The target is a bacterial phage XkdN-like protein, and the binder is a nanobody. The site on the target is mostly helical and crowded with acids: E64, E105, E106, D109 and E116. Two lysines, K112 and K117, sit among them, along with polar N61, N65, N101 and Q113 and a little grease from L68 and L108. The chemical problem is to satisfy all that negative charge while still finding something for nonpolar side chains to rest on. Everything here, structures and outcomes alike, is what a structure prediction model leads us to expect; none of it is measured, and real binding may differ. Residues are numbered sequentially along each chain.

Target sequence: MLFEDEKDYIMRMVKEMVRVFFSLMLGKKYVSVELEDKNKYKVSGKPLKELLIMADNGEINEAENVVLSDIDYSNKNEVAAAALFYQYLSEKNDDFLMENNYSKEEVLDGIKQIIEKSGYSDLANIDGIL

Starting nanobody, the first current lead: DVQLVESGGGLVQAGGSLRVSCAASGRTDSILSMGWFRQAPGKEREFVAAISWFSGTTYYADSVKGRFTISRDSAKNTVYLQMNSLKPEDTAVYYCAAAKYRSPRFLGGPENINYWGQGTQVTVSS

Modelled complex:
């Protein structure tokens, strides 16, 4: 039986996965990434800020398709931008996501994809401890 | 560029069980979800079940919920559909489907599907 607490747990897991992923990817330094720094991140040839605006306008699947279209997984800036995209989605209302043909479960699926393709498969499977 | 091969179809008595599988090969790194549609003679292809590839989240048509289970083996790029408590109305060609989109686009119908298998016949006799 699924409750709203389990869906909230999904988004908390996404945020934790992003935080740990940045820590691992940037070495031993703990890094806090502020949303106002969005202008310095690009992925698949697009500034992250433009992709977040698309998502705010309800074009969530379209923005995701752009994010995933041409990621250079050897480029830490692009990988960080992709992870920040999913972190941003994790802050959205479930109703907003569902109204735009998306879901909290798809946010989790997306961040796991980015982490796994970046070579951090152990972190991508952390939800298995549930 | 992506090939989907179904297996495991056949003839089964009503109330019985059957398991079908679908192996994906080729350029599978773009696949975000896989699942099953079915088509009975004279009917349109209809959604049965889907699974999000990375999270394992599952979705089912109401007509099969509680009787069918979709699962995946990511090491083999394979999805399975375990069909229990089969009814004559489950008789159809079952098509494996894969999409470059996450669910719930499977629920939107066959037009959202990027790759199809050849289909496997499931026949449920009374």
């Amino acid at each position: 039986m699924l409750f709203e607490d389990e869906k909230d747990y999904i988004m908390r897991m996404v945020k934790e996965m992003v935080r740990v992923f940045f820590s691992l990817m940037l070495g031993k330094k703990y890094v806090s990434v502020e949303l106002e720094d969005k202008n310095k991140y690009k992925v698949s040839g697009k500034p992250l800020k433009e992709l977040l605006i698309m998502a705010d306008n309800g074009e969530i699947n379209e923005a995701e398709n752009v994010v995933l279209s041409d990621i250079d997984y050897s480029n830490k800036n692009e990988v960080a931008a992709a992870a920040l995209f999913y972190q941003y989605l994790s802050e959205k209302n479930d109703d907003f996501l569902m109204e735009n043909n998306y879901s909290k479960e798809e946010v989790l699926d997306g961040i796991k994809q980015i982490i796994e393709k970046s070579g951090y498969s152990d972190l991508a499977n952390i939800d298995g401890i549930l | 560029d992506v090939q989907l091969v179904e297996s495991g179809g056949g003839l089964v008595q009503a109330g019985g069980s059957l398991r079908v599988s679908c192996a994906a090969s080729g350029r599978t790194d773009s696949i975000l979800s896989m699942g099953w549609f079915r088509q009975a003679p004279g009917k349109e292809r209809e959604f049965v079940a889907a699974i999000s590839w990375f999270s394992g989240t599952t979705y089912y048509a109401d007509s099969v919920k509680g009787r069918f289970t979709i699962s995946r083996d990511s090491a083999k790029n394979t999805v399975y559909l375990q069909m229990n408590s089969l009814k004559p109305e489950d008789t159809a060609v079952y098509y494996c489907a894969a999409a470059k989109y996450r669910s719930p686009r499977f629920l939107g119908g066959p037009e959202n599907i990027n790759y199809w298998g050849q289909g496997t016949q499931v026949t449920v006799s009374s």

## Round 1: P104→G with R105→H

Could you say whether replacing these two neighbours in the binder's CDR3 is a favourable change for binding the target?

Result: No, the pair is predicted to be unfavourable. In the current lead, P104 rests against the target's E106, while R105 only grazes N61. With both replacements, the model no longer places the interface reliably, so there are no new contacts to read. Glycine has no side chain to offer E106, which may contribute, but the two changes cannot be separated. The lead stays as it was.

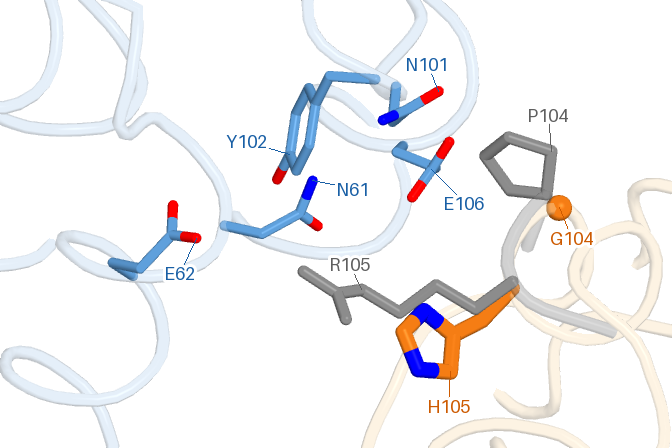
P104→G and R105→H near target residues N61, N101, Y102 and E106, with the old side chains gray, the new ones orange and the target's residues blue. Here and below, any dashes link polar atoms that lie close in one sampled model; the description keeps to bonds found in a majority of the models.

## Round 2: S52→L with R105→K

How do these replacements, one in CDR2 and one in CDR3, change binding to the target?

Result: They are predicted to boost it. S52 has only a slight contact with the target's D109; L52 packs against both E106 and D109. Position 105 just brushes N61 before and after. A plausible reason is leucine's larger nonpolar surface, though the pair was tested together. Both replacements carry forward into the new current lead.

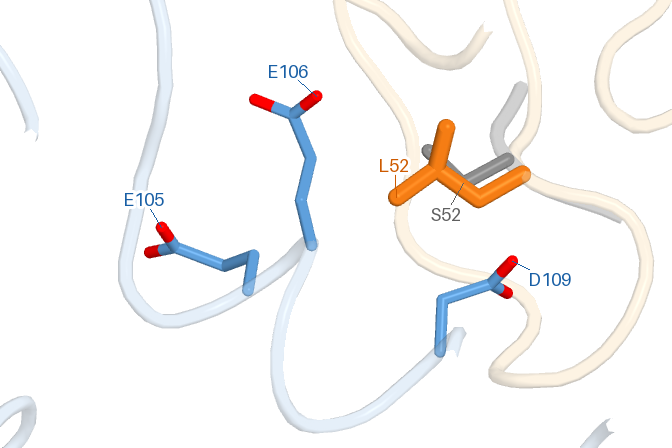
S52→L beside target residues E105, E106 and D109.

## Round 3: R102→Y

How should this CDR3 variant be ranked against the current lead in binding the target?

Result: Below it, by prediction. R102 forms salt bridges with the target's E64 and D109, hydrogen-bonds to Y86 and Q113, and packs on E106 as well. Y102 packs on N61 instead, and the binder's P104 loses its contact with N101. Tyrosine is aromatic but uncharged, so the likely cost is the lost pairing with acids. The lead is unchanged.

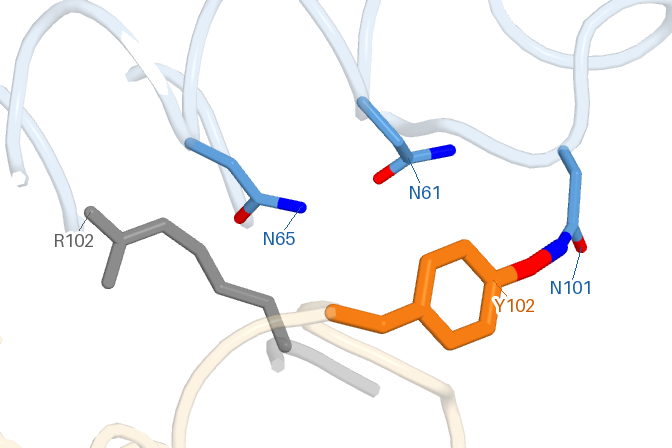
R102→Y near target residues N61, N65 and N101.

## Round 4: F54→P with Y59→L

Would the binder bind better or worse after these two CDR2 replacements?

Result: Much worse, according to the model. F54 now lies across the target's D109, K112, Q113, E116 and K117, and its backbone hydrogen-bonds to D109. Y59 makes only light contact with S103 and E105. The variant gives no dependable interface. Proline lacks the aromatic ring and stiffens the backbone, which may be why, although Y59→L could share the blame. The lead stays.

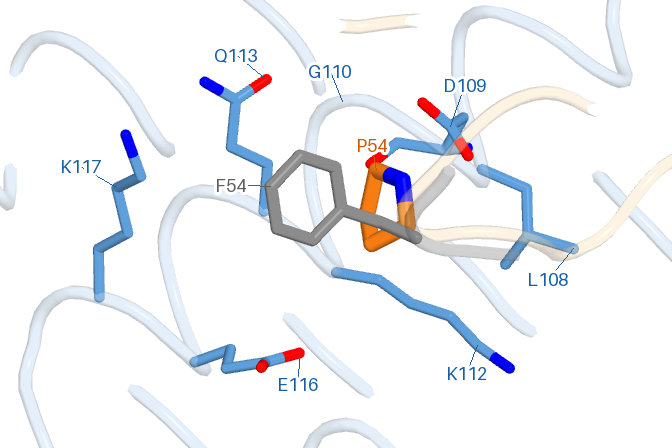
F54→P, laid onto the earlier pose, near target residues D109, K112, Q113, E116 and K117.

## Round 5: F54→L with S55→L

Is placing two leucines side by side in CDR2 a favourable change for binding the target?

Result: No, it is predicted to be strongly unfavourable. Beyond F54's broad contact, the current lead has S55 packed on the target's L108 and D109, with hydrogen bonds to D109 from both its side chain and its backbone. The model cannot settle on a pose for the double variant. Leucine at 55 has no polar group to replace serine's, and leucine at 54 has no ring; either loss could matter. The lead is kept.

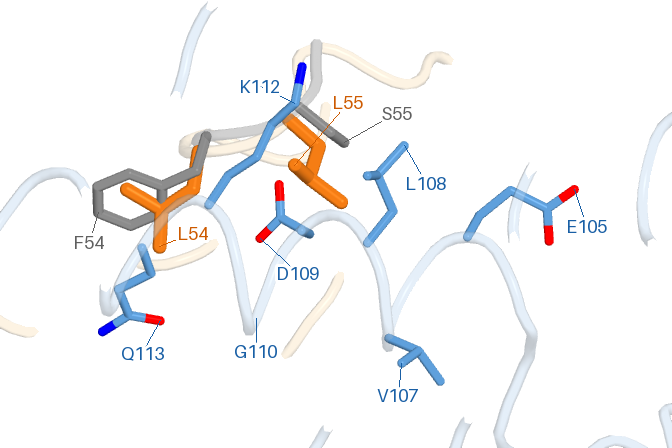
F54→L and S55→L, laid onto the earlier pose, near target residues E105, L108, D109, K112 and Q113.

## Round 6: F54→D with R102→K

What do these replacements in CDR2 and CDR3 do to binding?

Result: They are predicted to erode it badly. They alter F54, with its wide contact, and R102, with its salt bridges to the target's E64 and D109. No trustworthy arrangement emerges afterwards. Lysine keeps the positive charge at 102, so the acid at 54, facing D109 and E116, is the more obvious suspect; the pairing leaves that unproven. The lead does not change.

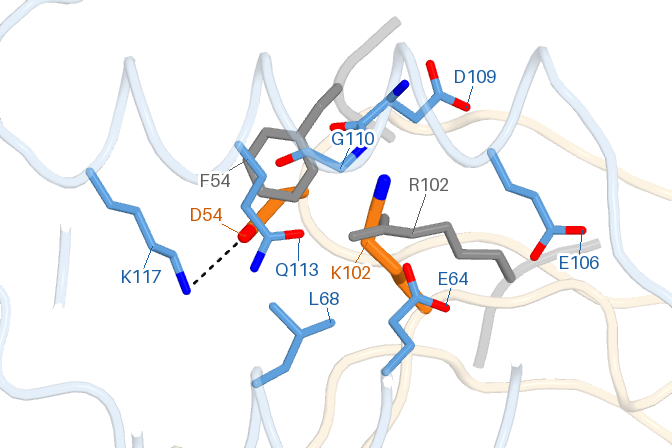
F54→D and R102→K near target residues E64, E106, D109, Q113 and K117.

## Round 7: F54→G

How does this single CDR2 replacement rank against the current lead?

Result: Far below it, by prediction. The same F54 contacts with the target's D109, K112, Q113, E116 and K117 are at stake, and the model finds no convincing pose without them. Here nothing else changes, so the effect belongs to position 54. Glycine still has a backbone but no side chain, which suggests that the phenyl ring matters. The lead remains.

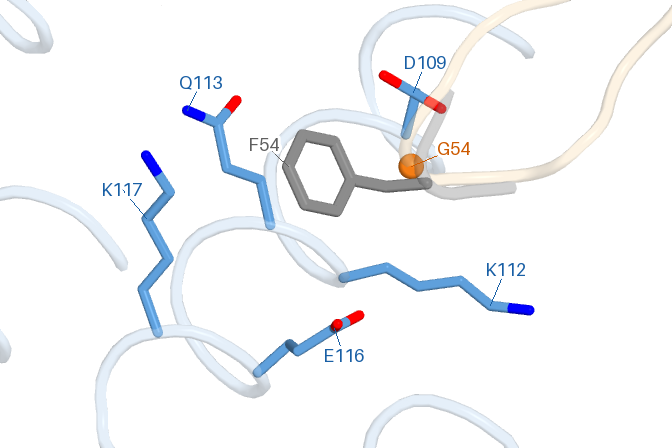
F54→G, laid onto the earlier pose, near target residues D109, K112, Q113, E116 and K117.

## Round 8: P104→A

Would the binder bind better or worse with alanine at this CDR3 position?

Result: Much better, the model predicts. P104 packs on the target's N101 and E106, whereas A104 only grazes E106. The gain appears next door: the binder's K105 now hydrogen-bonds to N61 and forms a salt bridge with E106. Perhaps the smaller, less rigid residue lets the lysine reach its partners. A104 joins the current lead.

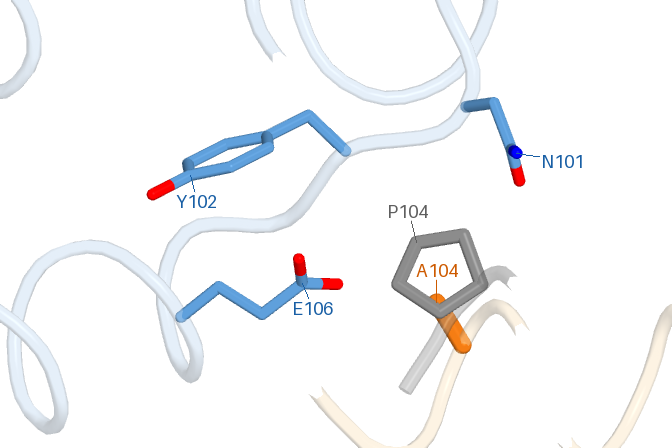
P104→A near target residues N101, Y102 and E106.

## Round 9: F54→D with Y101→F

Is this pair, one in CDR2 and one in CDR3, favourable for binding the target?

Result: No, the prediction is heavily unfavourable. F54 packs along the target's D109, K112, Q113 and E116, and Y101 packs on N65. Neither contact can be traced in the variant, whose pose is unreliable. An acid at 54 would sit close to D109 and E116, where like charges repel, but the effect of Y101→F is not isolated. The lead stands.

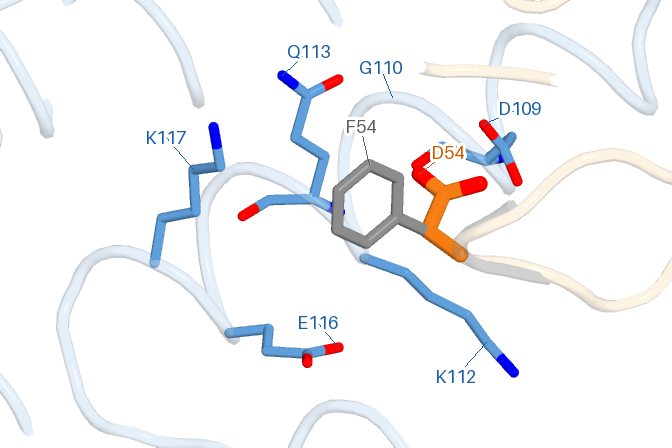
F54→D, laid onto the earlier pose, near target residues D109, K112, Q113, E116 and K117.

## Round 10: S55→L with A104→Y

How do these CDR2 and CDR3 replacements alter binding?

Result: They are expected to erode it severely. L55 keeps its backbone hydrogen bond to the target's D109 and adds packing on E105, but the side-chain hydrogen bond is gone. Y104 touches E106 as lightly as A104 did. Meanwhile K105 loses both its bond to N61 and its salt bridge with E106, and F54 loses E116. Lost polar and charged pairings fit the result, without showing which replacement is responsible. The lead is retained.

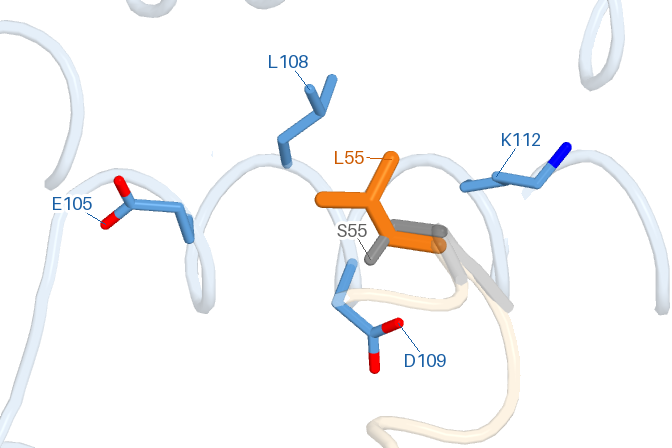
S55→L near target residues E105, L108, D109 and K112.

## Round 11: L52→R with S55→F

Where does this double CDR2 variant rank against the current lead?

Result: Far below, by prediction. L52 packs on the target's E105 and D109, and S55 holds D109 through its side chain and backbone. The variant yields no firm pose. An arginine among acids looks sensible on charge alone, so the contacts do not explain the failure; phenylalanine's bulk and missing hydroxyl at 55 may contribute. The lead is untouched.

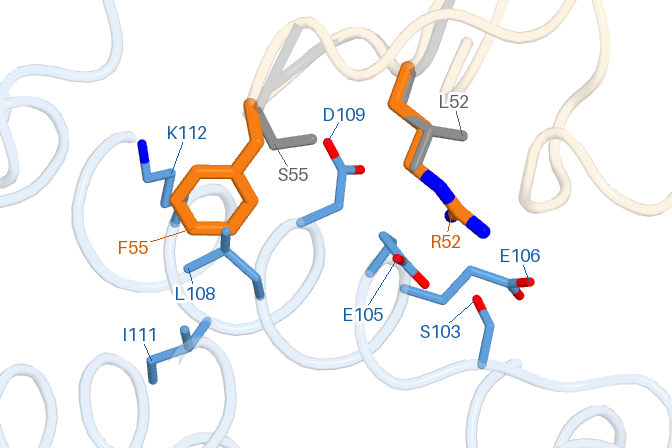
L52→R and S55→F, laid onto the earlier pose, near target residues E105, E106, L108, D109 and K112.

## Round 12: L32→V with L107→I

Would the binder bind better or worse after these two conservative replacements, in CDR1 and CDR3?

Result: Better, the model suggests. Yet V32 still only skims the target's D109 and Q113, losing a faint touch on L68, and position 107 has no steady target contact before or after. R102 shifts, gaining packing on E64 and L68 while giving up E106. These modest changes do not really account for the gain. Both replacements enter the current lead.

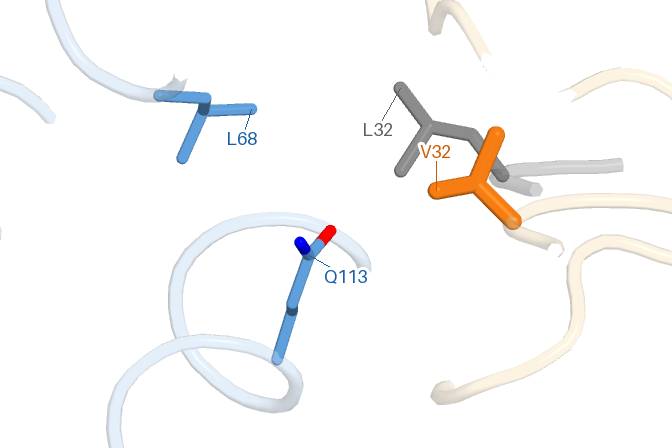
L32→V near target residues L68 and Q113.

## Round 13: F54→W with R102→L

Is this CDR2 and CDR3 pair a favourable change for binding the target?

Result: No, it is predicted to be very unfavourable. W54 keeps all of F54's contacts and adds K117. L102, however, loses the salt bridges to the target's E64 and D109, making only a backbone hydrogen bond to N65 and packing there. S103 also loses its bond to N65, and K105 its bond to N61. The missing positive charge at 102 is the likelier cause, though the pair is not separated. The lead holds.

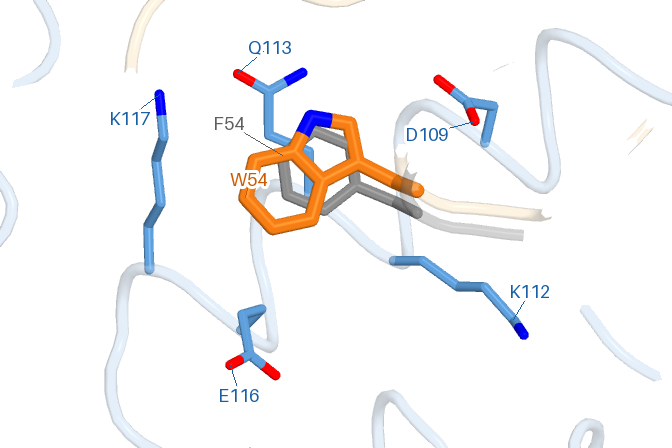
F54→W near target residues D109, K112, Q113, E116 and K117.

## Round 14: L52→Y with F54→E

How do these two CDR2 replacements change binding?

Result: They are predicted to erode it sharply. L52 packs on the target's E106 and D109, and F54 covers D109, K112, Q113 and E116. Neither set of contacts survives in a pose worth reading. Glutamate at 54 brings negative charge towards D109 and E116, a probable handicap, while tyrosine's own effect stays unknown. The lead is the same.

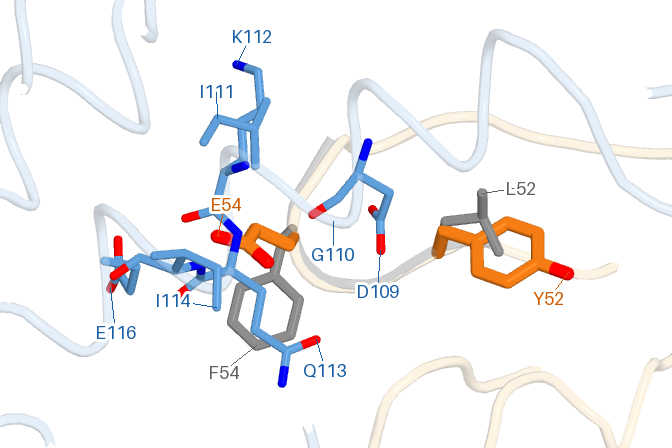
L52→Y and F54→E, laid onto the earlier pose, near target residues D109, K112, Q113 and E116.

## Round 15: L52→V

How does this single CDR2 replacement rank against the current lead?

Result: Far below it, by prediction. L52 packs on the target's E106 and D109; with V52 the model offers no confident interface. Valine is also nonpolar but smaller, so the size of the side chain may matter here as well as its greasiness. The lead from round 12 stays in place.

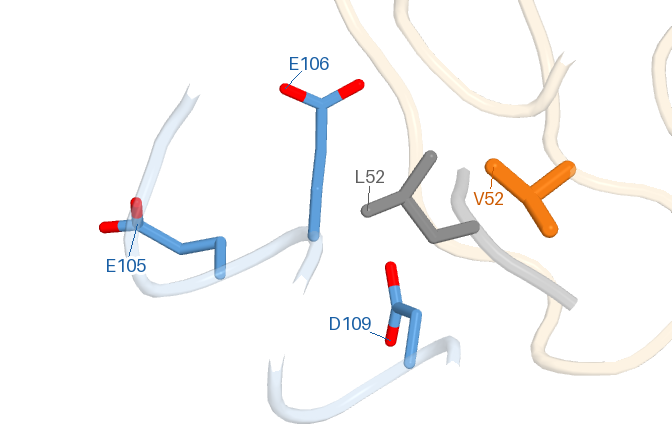
L52→V near target residues E105, E106 and D109.

## The overall best

The best design is the lead from round 12, carrying S52→L, R105→K, P104→A, L32→V and L107→I. It is predicted to rank far above the starting nanobody.

Final nanobody: DVQLVESGGGLVQAGGSLRVSCAASGRTDSIVSMGWFRQAPGKEREFVAAILWFSGTTYYADSVKGRFTISRDSAKNTVYLQMNSLKPEDTAVYYCAAAKYRSAKFIGGPENINYWGQGTQVTVSS

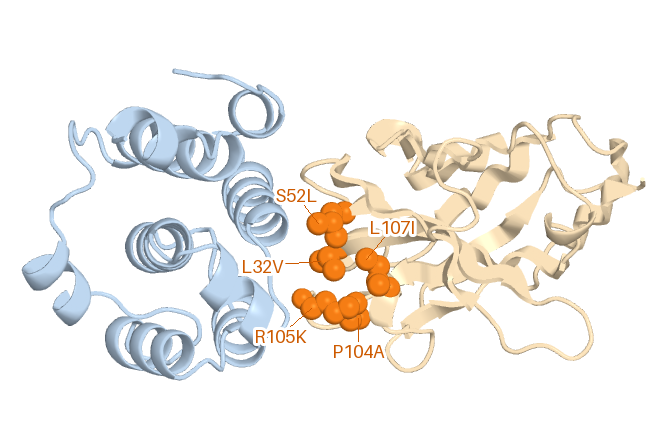
The whole final complex, with the target pale blue, the binder pale orange and the side chains that differ from the start shown as orange spheres.

## What this target wants from a binder

The predictions favour a split approach: nonpolar contact from CDR2, positive charge from CDR3. At 54, keep phenylalanine. Glycine alone is predicted to be ruinous, and proline, leucine, aspartate and glutamate all fare badly in pairs. Tryptophan preserves the contacts but was tried only alongside the loss of R102, so it remains open. At 52, leucine suits the surface of E106 and D109; valine alone falls far short, and arginine and tyrosine fail in company. At 55, a small polar serine bonding to D109 looks best, since leucine and phenylalanine do poorly, though never tested alone.

At 102, arginine answers E64 and D109. Tyrosine alone is worse, and lysine and leucine appear only in losing pairs. At 104, alanine is clearly favoured over proline, with K105 then reaching N61 and E106; glycine and tyrosine there remain uncertain because each had a partner. The gain from V32 and I107 is shared and unexplained.

Above all, avoid adding acids opposite D109 and E116, and avoid giving up the positive charge that meets E64 and D109.